Editing a minibinder against a Nonomuraea DUF2283 protein

The target was a DUF2283 domain-containing protein from Nonomuraea.

Target sequence: MSFPRTAGCPSWCAEPHQEPGRPHFANLDLVEHLDDSDCLVEVNVQQFDGRGVVLVLFTDRDGEISRVEMSQEAAGVVGYILREFDRRGAKEFGHLLFEAAQLLEVTQ

Starting binder: MLRVFSAKNFVEVLKALVITIQAFFFSGKSSDDDDDDDDDINRLLSGAYIEYIDDNNETIYVRLSKGGKILDLMLTWDDDDDVELYIYN

Backbone model:
């Protein structure tokens, strides 16, 4: 898609900025199910007008999507907590949330 | 006050956890991230601290503090994927 990046675009951003005002965006990764083998978890970061959010998408076995939007701070805390569980999916998800918080903190 | 949220689906408990934590941090962007910060875990939390975290088998206790306010959380997640969140404010 469209490059080059505009000035001030974070290095993690994959959004092709065709016009000003588009949010910065990146998909970080997918995680195995946390409570059901059919549930997918996607962790994304967005930033618009200096304000960052972590967007988590849960897709269940029926294909329905639940969205959870987190502030940088919430993602950091939740991520740090989940990293402590002895459940592989929770640890991976917690790690991604914490990384998302770090990316947003650095770009502010 | 003690609040309990229990669900068979981790997603519902996660939503409650996020809402609780965001409300705790709601003093706005005046959390005042420094421009040239020396980031450790507690600095990523915009002036809040994880005072301690204690895990015991399938249970995690967390104490958060910010500006003199305290939030205590207990999160449990057993093998049947029953998840409970206890909130002490």
């Amino acid at each position: 898609m469209s490059f080059p990046r505009t000035a001030g675009c974070p290095s993690w951003c994959a959004e092709p900025h065709q016009e000003p005002g588009r949010p910065h965006f990146a998909n970080l990764d997918l995680v195995e199910h946390l409570d059901d083998s059919d549930c997918l978890v996607e962790v994304n970061v967005q930033q618009f007008d200096g304000r960052g959010v972590v967007l988590v998408l849960f897709t269940d076995r029926d294909g329905e999507i639940s969205r959870v939007e987190m502030s940088q701070e919430a993602a950091g805390v939740v991520g740090y907590i989940l990293r402590e569980f002895d459940r592989r999916g929770a640890k991976e998800f917690g790690h991604l949330l914490f990384e998302a918080a770090q990316l947003l903190e650095v770009t502010q | 006050m003690l609040r309990v949220f229990s669900a068979k689906n981790f997603v519902e408990v996660l939503k409650a956890l996020v809402i609780t934590i965001q409300a705790f941090f709601f003093s706005g962007k005046s959390s005042d991230d420094d421009d040239d910060d020396d980031d450790d875990i507690n600095r990523l939390l915009s002036g809040a601290y994880i005072e301690y975290i204690d895990d015991n088998n399938e249970t995690i206790y967390v104490r958060l503090s910010k500006g003199g306010k305290i939030l205590d959380l207990m999160l449990t997640w057993d093998d049947d994927d029953d998840v409970e969140l206890y909130i002490y404010n």

All structures and binding outcomes described here came from computational prediction, and none was measured.

1. The first design made the binder edits Leu44→Phe and Asp79→Glu, both in loops. Leu44 had rested on target Phe98 and Glu105, while Asp79 had grazed target Arg87. For this pair, the model expected binding to hold, and the starting binder remained the current lead. Phe44 additionally reached target Gly76, Ala101 and Gln102, apparently to little benefit, and Glu79 made no lasting contact.

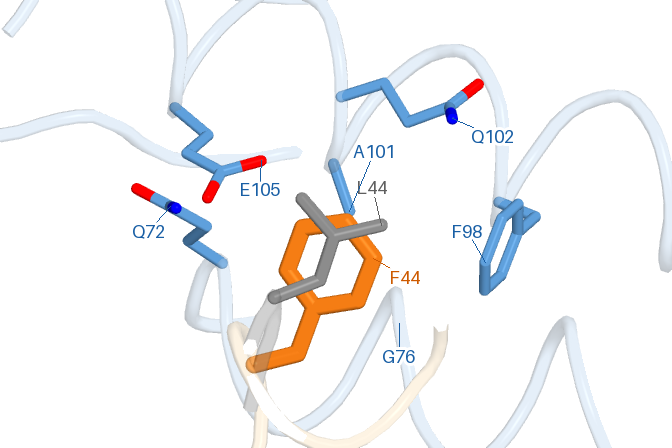
Leu44→Phe near target Phe98, Ala101, Gln102 and Glu105, with the old side chain gray, the new one orange and the target's residues blue. The close-ups each come from a single predicted structure, whose polar contacts are dashed; the text follows the consensus of the predictions, so the two can differ.

2. Val18→Tyr changed a helix residue lying against target Val68 and Met70, and Ser31→Ile changed a loop residue outside the interface. After these edits, the binder was predicted to bind more loosely, and both were dropped. Tyr18 hydrogen-bonded to the backbone of target Glu69 and reached target Val78, which binder Leu17 lost, suggesting that the large ring crowded its neighbour.

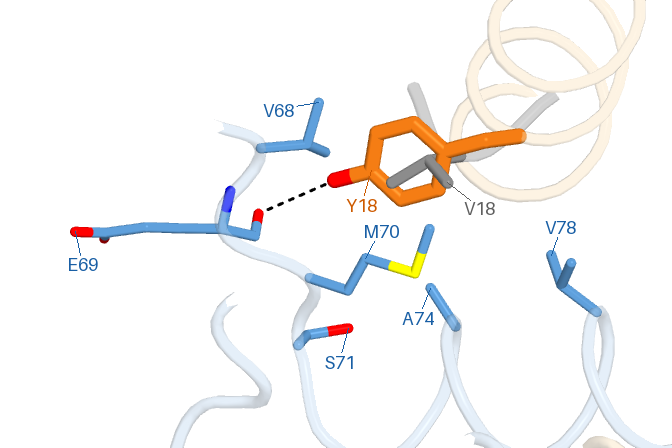
Val18→Tyr with target Val68, Glu69, Met70 and Val78.

3. Lys15→Ile replaced a helix residue touching target Val68, and Asp37→Tyr a loop residue with no regular partner. The variant was predicted to be strongly affinity-lowering and was discarded. It could not be placed reliably on the target, so no contacts were available to explain the loss.

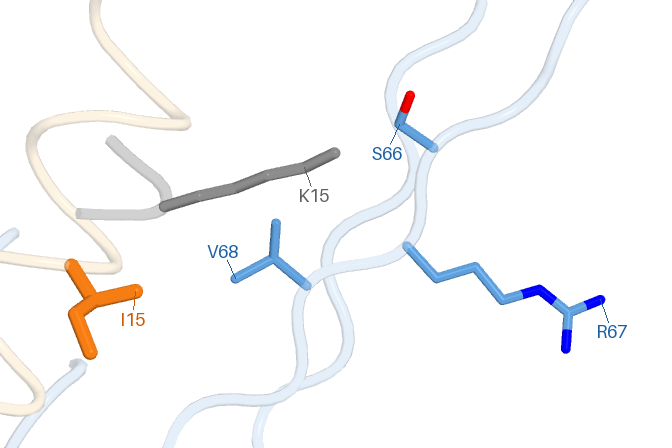
Lys15→Ile with target Ser66, Arg67 and Val68.

4. Leu14→Asp and Gln22→Val both lay in the helix. Leu14 had contacted target Phe58 and Phe93; Gln22 had touched target Ala74 and hydrogen-bonded to the backbone of target Ser71. For these edits, the model expected binding to fall sharply, and neither was kept. No dependable complex emerged. Burying a carboxylate among aromatic rings was probably costly, and valine could not supply glutamine's side-chain hydrogen bond.

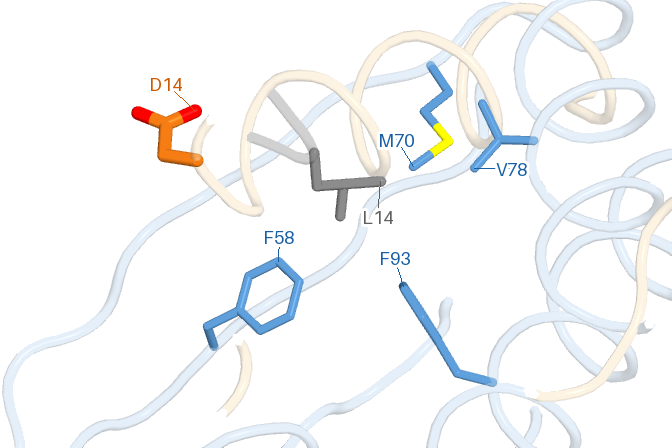
Leu14→Asp laid onto the earlier pose, with target Phe58, Met70, Val78 and Phe93.

5. Leu17→Tyr and Ile21→Arg altered residues facing a target helix, where Leu17 had met target Val78 and Ile21 had met target Ala74 and Val77. After the edits, the binder was expected to bind far more loosely, and the design was set aside. Its position on the target was uncertain. A hydroxyl, a charge or both may have suited this nonpolar surface poorly.

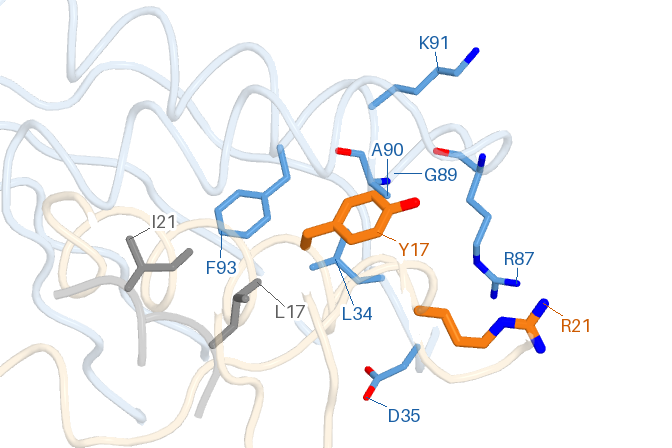
Leu17→Tyr and Ile21→Arg laid onto the earlier pose, with target Leu34, Asp35, Arg87, Ala90 and Phe93.

6. Leu17→Phe enlarged the helix residue on target Val78, and Glu58→Arg reversed the charge of a loop residue that brushed target Phe85. The variant was predicted to be affinity-enhancing and became the current lead, carrying both edits forward. Phe17 spanned target Val78, Ile81 and Leu82, whereas Arg58 stayed marginal. Fuller coverage of this hydrophobic patch was a plausible cause, although neither edit was tested alone.

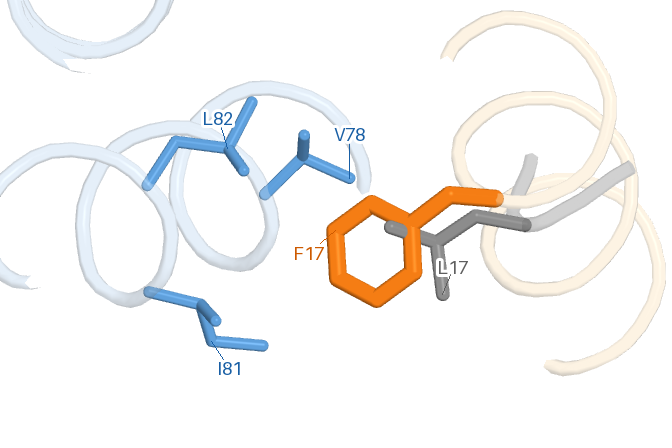
Leu17→Phe with target Val78, Ile81 and Leu82, the old binder laid onto the new pose.

7. Val11→Ile was paired with Ser46→Asn. In the helix, Val11 had touched target Leu34, Cys39 and Phe58 and made a backbone hydrogen bond to target Asp35; loop residue Ser46 had hydrogen-bonded to target Glu73. The model expected binding to stay about level, so the current lead stood. Ile11 retained all those partners except target Leu34, and Asn46 still bonded to target Glu73, consistent with two conservative exchanges.

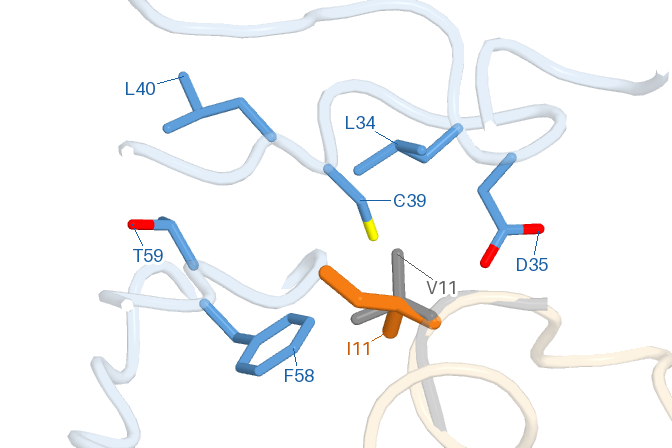
Val11→Ile with target Leu34, Asp35, Cys39 and Phe58.

8. Ile50→Tyr and Leu75→Phe put rings at strand positions that had contacted target Tyr80 and Phe85, respectively. Afterwards, the binder was predicted to bind more loosely, and neither edit was retained. Tyr50 moved to target Ile81 and Glu84, while Phe75 stayed on target Phe85. The binder shifted and its Phe25 left target Glu73, Ala74 and Val77, perhaps displaced by the added bulk.

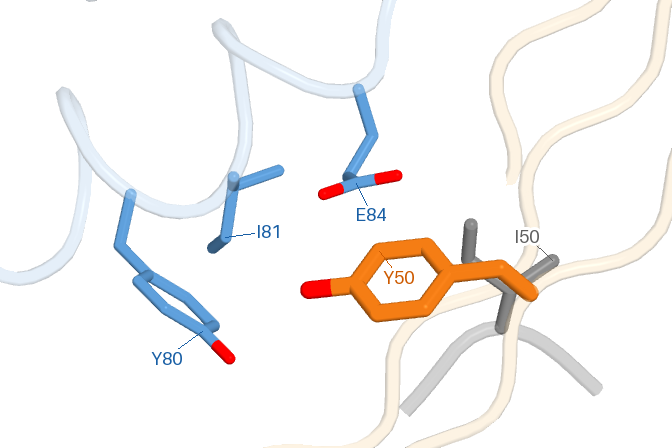
Ile50→Tyr with target Tyr80, Ile81 and Glu84, the old binder laid onto the new pose.

9. This design combined Leu14→Trp and Gln22→Glu. In the current lead, Leu14 sat against target Leu82 and Phe93, and Gln22 engaged target Met70 and the Ser71 backbone. The variant was computed to be strongly affinity-lowering and was dropped. Glu22 added a hydrogen bond to target Ser71. Trp14 traded target Phe93 for Phe85 and Ala90, both of which binder Phe10 lost, suggesting that the indole was too large for the site.

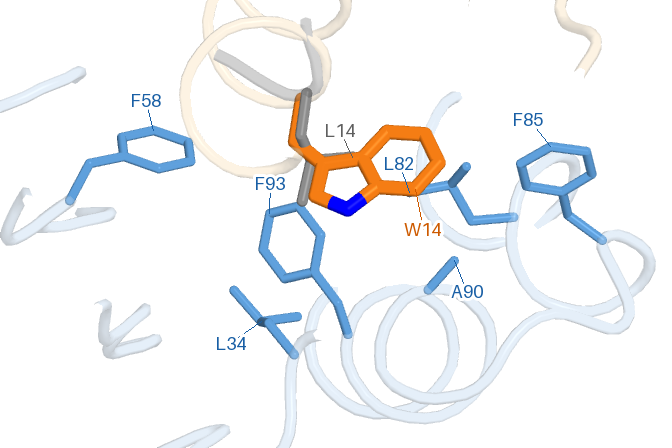
Leu14→Trp with target Leu82, Phe85, Ala90 and Phe93.

10. Phe10→Leu came with Ala48→Asp. Helix residue Phe10 had lain among target Leu34, Asp35, Phe85, Arg87 and Ala90, and loop residue Ala48 against target Val77. For these edits, the model expected binding to fall steeply, and both were discarded. The binder adopted a different pose in which neither new residue held the target. Losing the ring or placing a charge beside valine could each have been responsible.

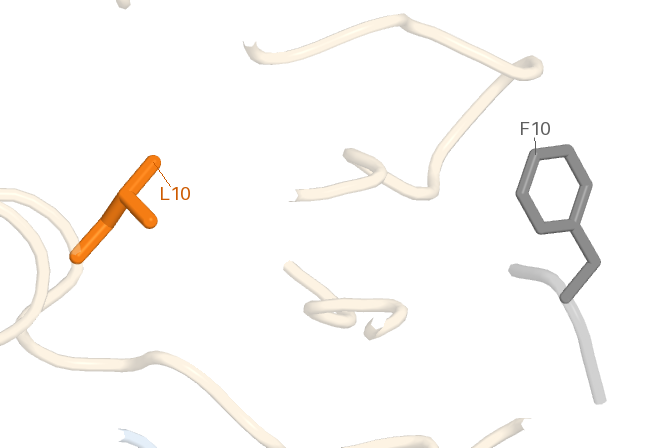
Phe10→Leu, the old binder laid onto the new pose, with no target residue near enough to draw.

11. Phe17→Leu and Phe25→Ser removed two rings from the helix. Phe17 had covered target Val78, Ile81 and Leu82, and Phe25 had covered target Glu73, Ala74 and Val77. After these edits, the modelled binder bound more loosely, leaving the current lead in place. Leu17 only grazed target Val78 and Leu82, as Ser25 did target Glu73, so the smaller side chains probably buried less surface.

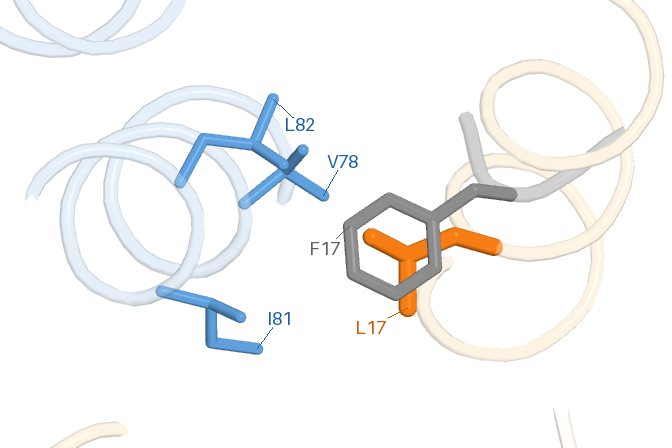
Phe17→Leu with target Val78, Ile81 and Leu82.

12. Lys15→Gln accompanied Phe17→His. Lys15 had leaned on target Phe58 and hydrogen-bonded to target Ser66, while Phe17 occupied the patch around target Ile81. The variant was predicted to be affinity-lowering and was not kept. In a shifted pose, Gln15 reached target Val68 and the Arg67 backbone, but His17 found no stable partner. Its ring was perhaps too polar for that patch.

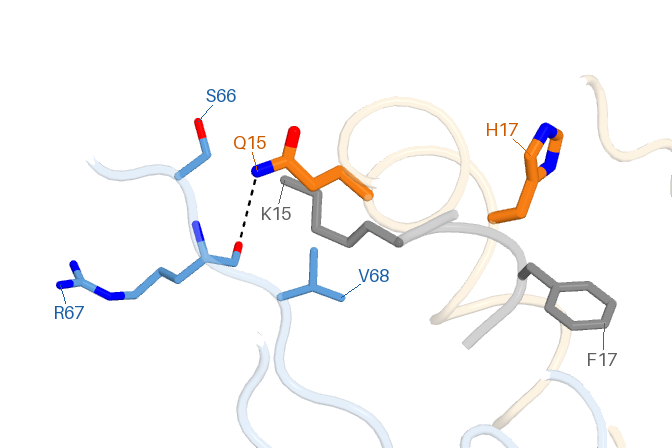
Lys15→Gln and Phe17→His with target Ser66, Arg67 and Val68, the old binder laid onto the new pose.

13. Val11→Ile returned, now with Leu44→Asp. Val11 had engaged target Leu34, Asp35, Cys39 and Phe58, and Leu44 by now only brushed target Glu73. For this pair, the model expected binding to rise, and the design became the current lead. Ile11 kept the same partners, Asp44 held none, and binder Ile50 and Ile53 gained target Val77 and Ile81, respectively. Since design 7 had shown no gain with Ile11, Asp44 or the combination may have mattered, but the contacts did not settle this.

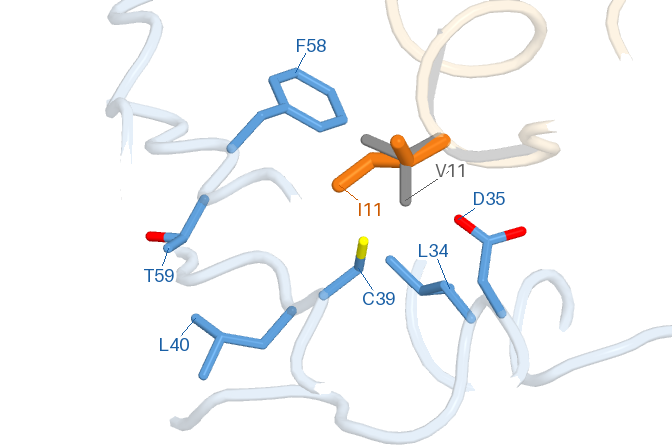
Val11→Ile with target Leu34, Asp35, Cys39, Leu40 and Phe58.

14. Ala48→Arg changed a loop residue now free of the target, and Ile60→Leu a strand residue resting on target Phe85. After the edits, the binder was expected to bind much as before, and neither was adopted. Arg48 remained free and Leu60 kept target Phe85, suggesting that either aliphatic isomer could serve there.

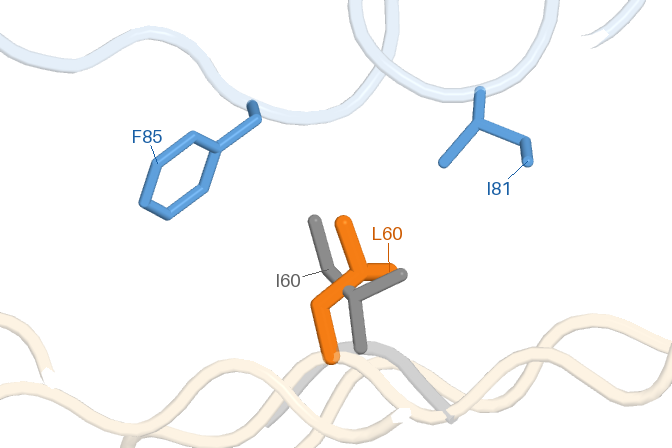
Ile60→Leu with target Ile81 and Phe85.

15. Phe25→Leu altered the helix residue over target Glu73, Ala74 and Val77, and Ile41→Phe a loop residue with no persistent contact in the current lead. The variant was computed to be affinity-lowering and was set aside. Leu25 kept the same partners and Phe41 found none, but binder Ser46 lost its hydrogen bonds to target Glu73. Either edit might have unsettled that loop.

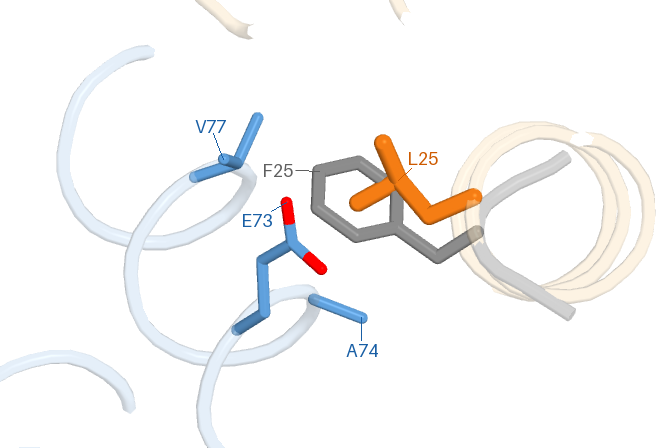
Phe25→Leu with target Glu73, Ala74 and Val77.

16. Ile50→Val and Leu75→Met changed the strands, where Ile50 had touched target Val77 and Tyr80, and Leu75 target Phe85. The model expected binding to fall sharply, and the current lead stood. Met75 still met target Phe85, but Val50 lost contact and binder Ile53 left target Ile81. Valine may have been too short to keep the sheet seated, though methionine could also have contributed.

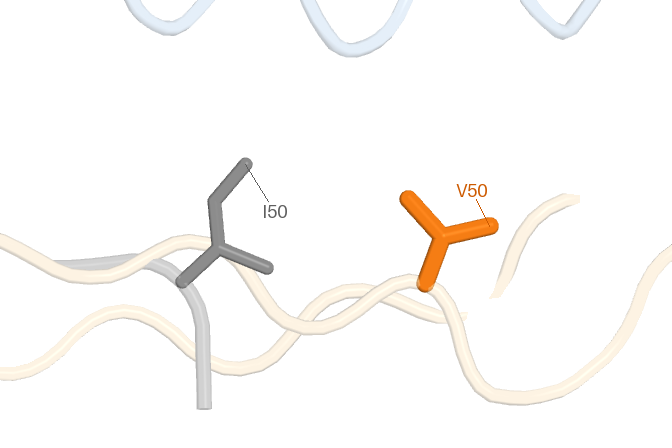
Ile50→Val, the old binder laid onto the new pose, with no target residue near enough to draw.

17. Ile41→Phe, at the unengaged loop position, was combined with Leu75→Met, opposite target Phe85. After these edits, the binder was predicted to bind far more loosely, and both were dropped. Phe41 stayed free and Met75 kept its partner, but binder Ile50 lost target Val77. Flexible methionine may have supported the sheet less well, although both edits had appeared in other weakened designs and neither was isolated.

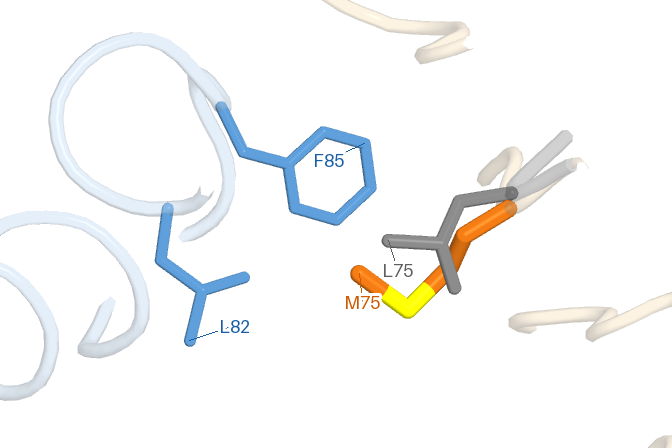
Leu75→Met with target Leu82 and Phe85.

Design 13 was the best overall, carrying Val11→Ile, Leu17→Phe, Leu44→Asp and Glu58→Arg. It was predicted to bind far better than the starting binder, with a confidently modelled interface.

Final binder: MLRVFSAKNFIEVLKAFVITIQAFFFSGKSSDDDDDDDDDINRDLSGAYIEYIDDNNRTIYVRLSKGGKILDLMLTWDDDDDVELYIYN

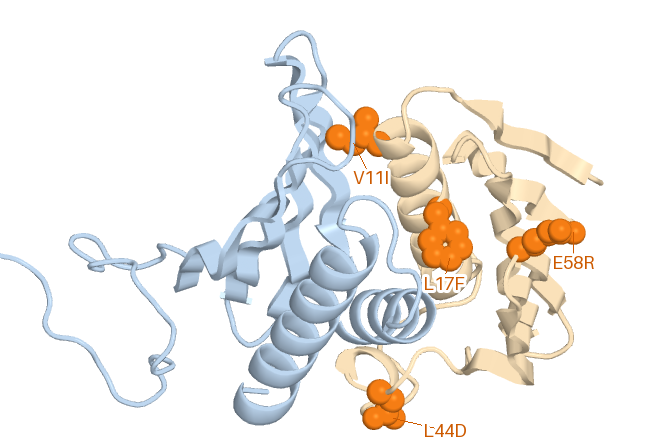
The whole final complex, with the target pale blue, the binder pale orange and side chains that differ from the start as orange spheres.

The predictions favoured a largely hydrophobic binder helix, with Phe10 between target Leu34 and Phe85, Phe17 on target Val78, Ile81 and Leu82, and Phe25 over target Ala74 and Val77. Moderately sized aliphatic residues, Ile11, Leu14 and Val18, suited the surface around target Phe58 and Phe93. From the binder's sheet, Ile50 covered target Val77 and Tyr80, while Ile60, Leu75 and Trp77 gathered on target Phe85. Binder Lys15, Gln22, Ser46 and Asp81 supplied polar links to target Ser66, Ser71, Glu73 and Arg87, respectively.

Although paired edits left individual effects uncertain, the predictions argued against polar or charged groups at binder positions 14, 17 and 21, large rings at 14, 18 and 50, smaller side chains at 10, 17, 25 and 50, and replacement of Lys15 or Leu75.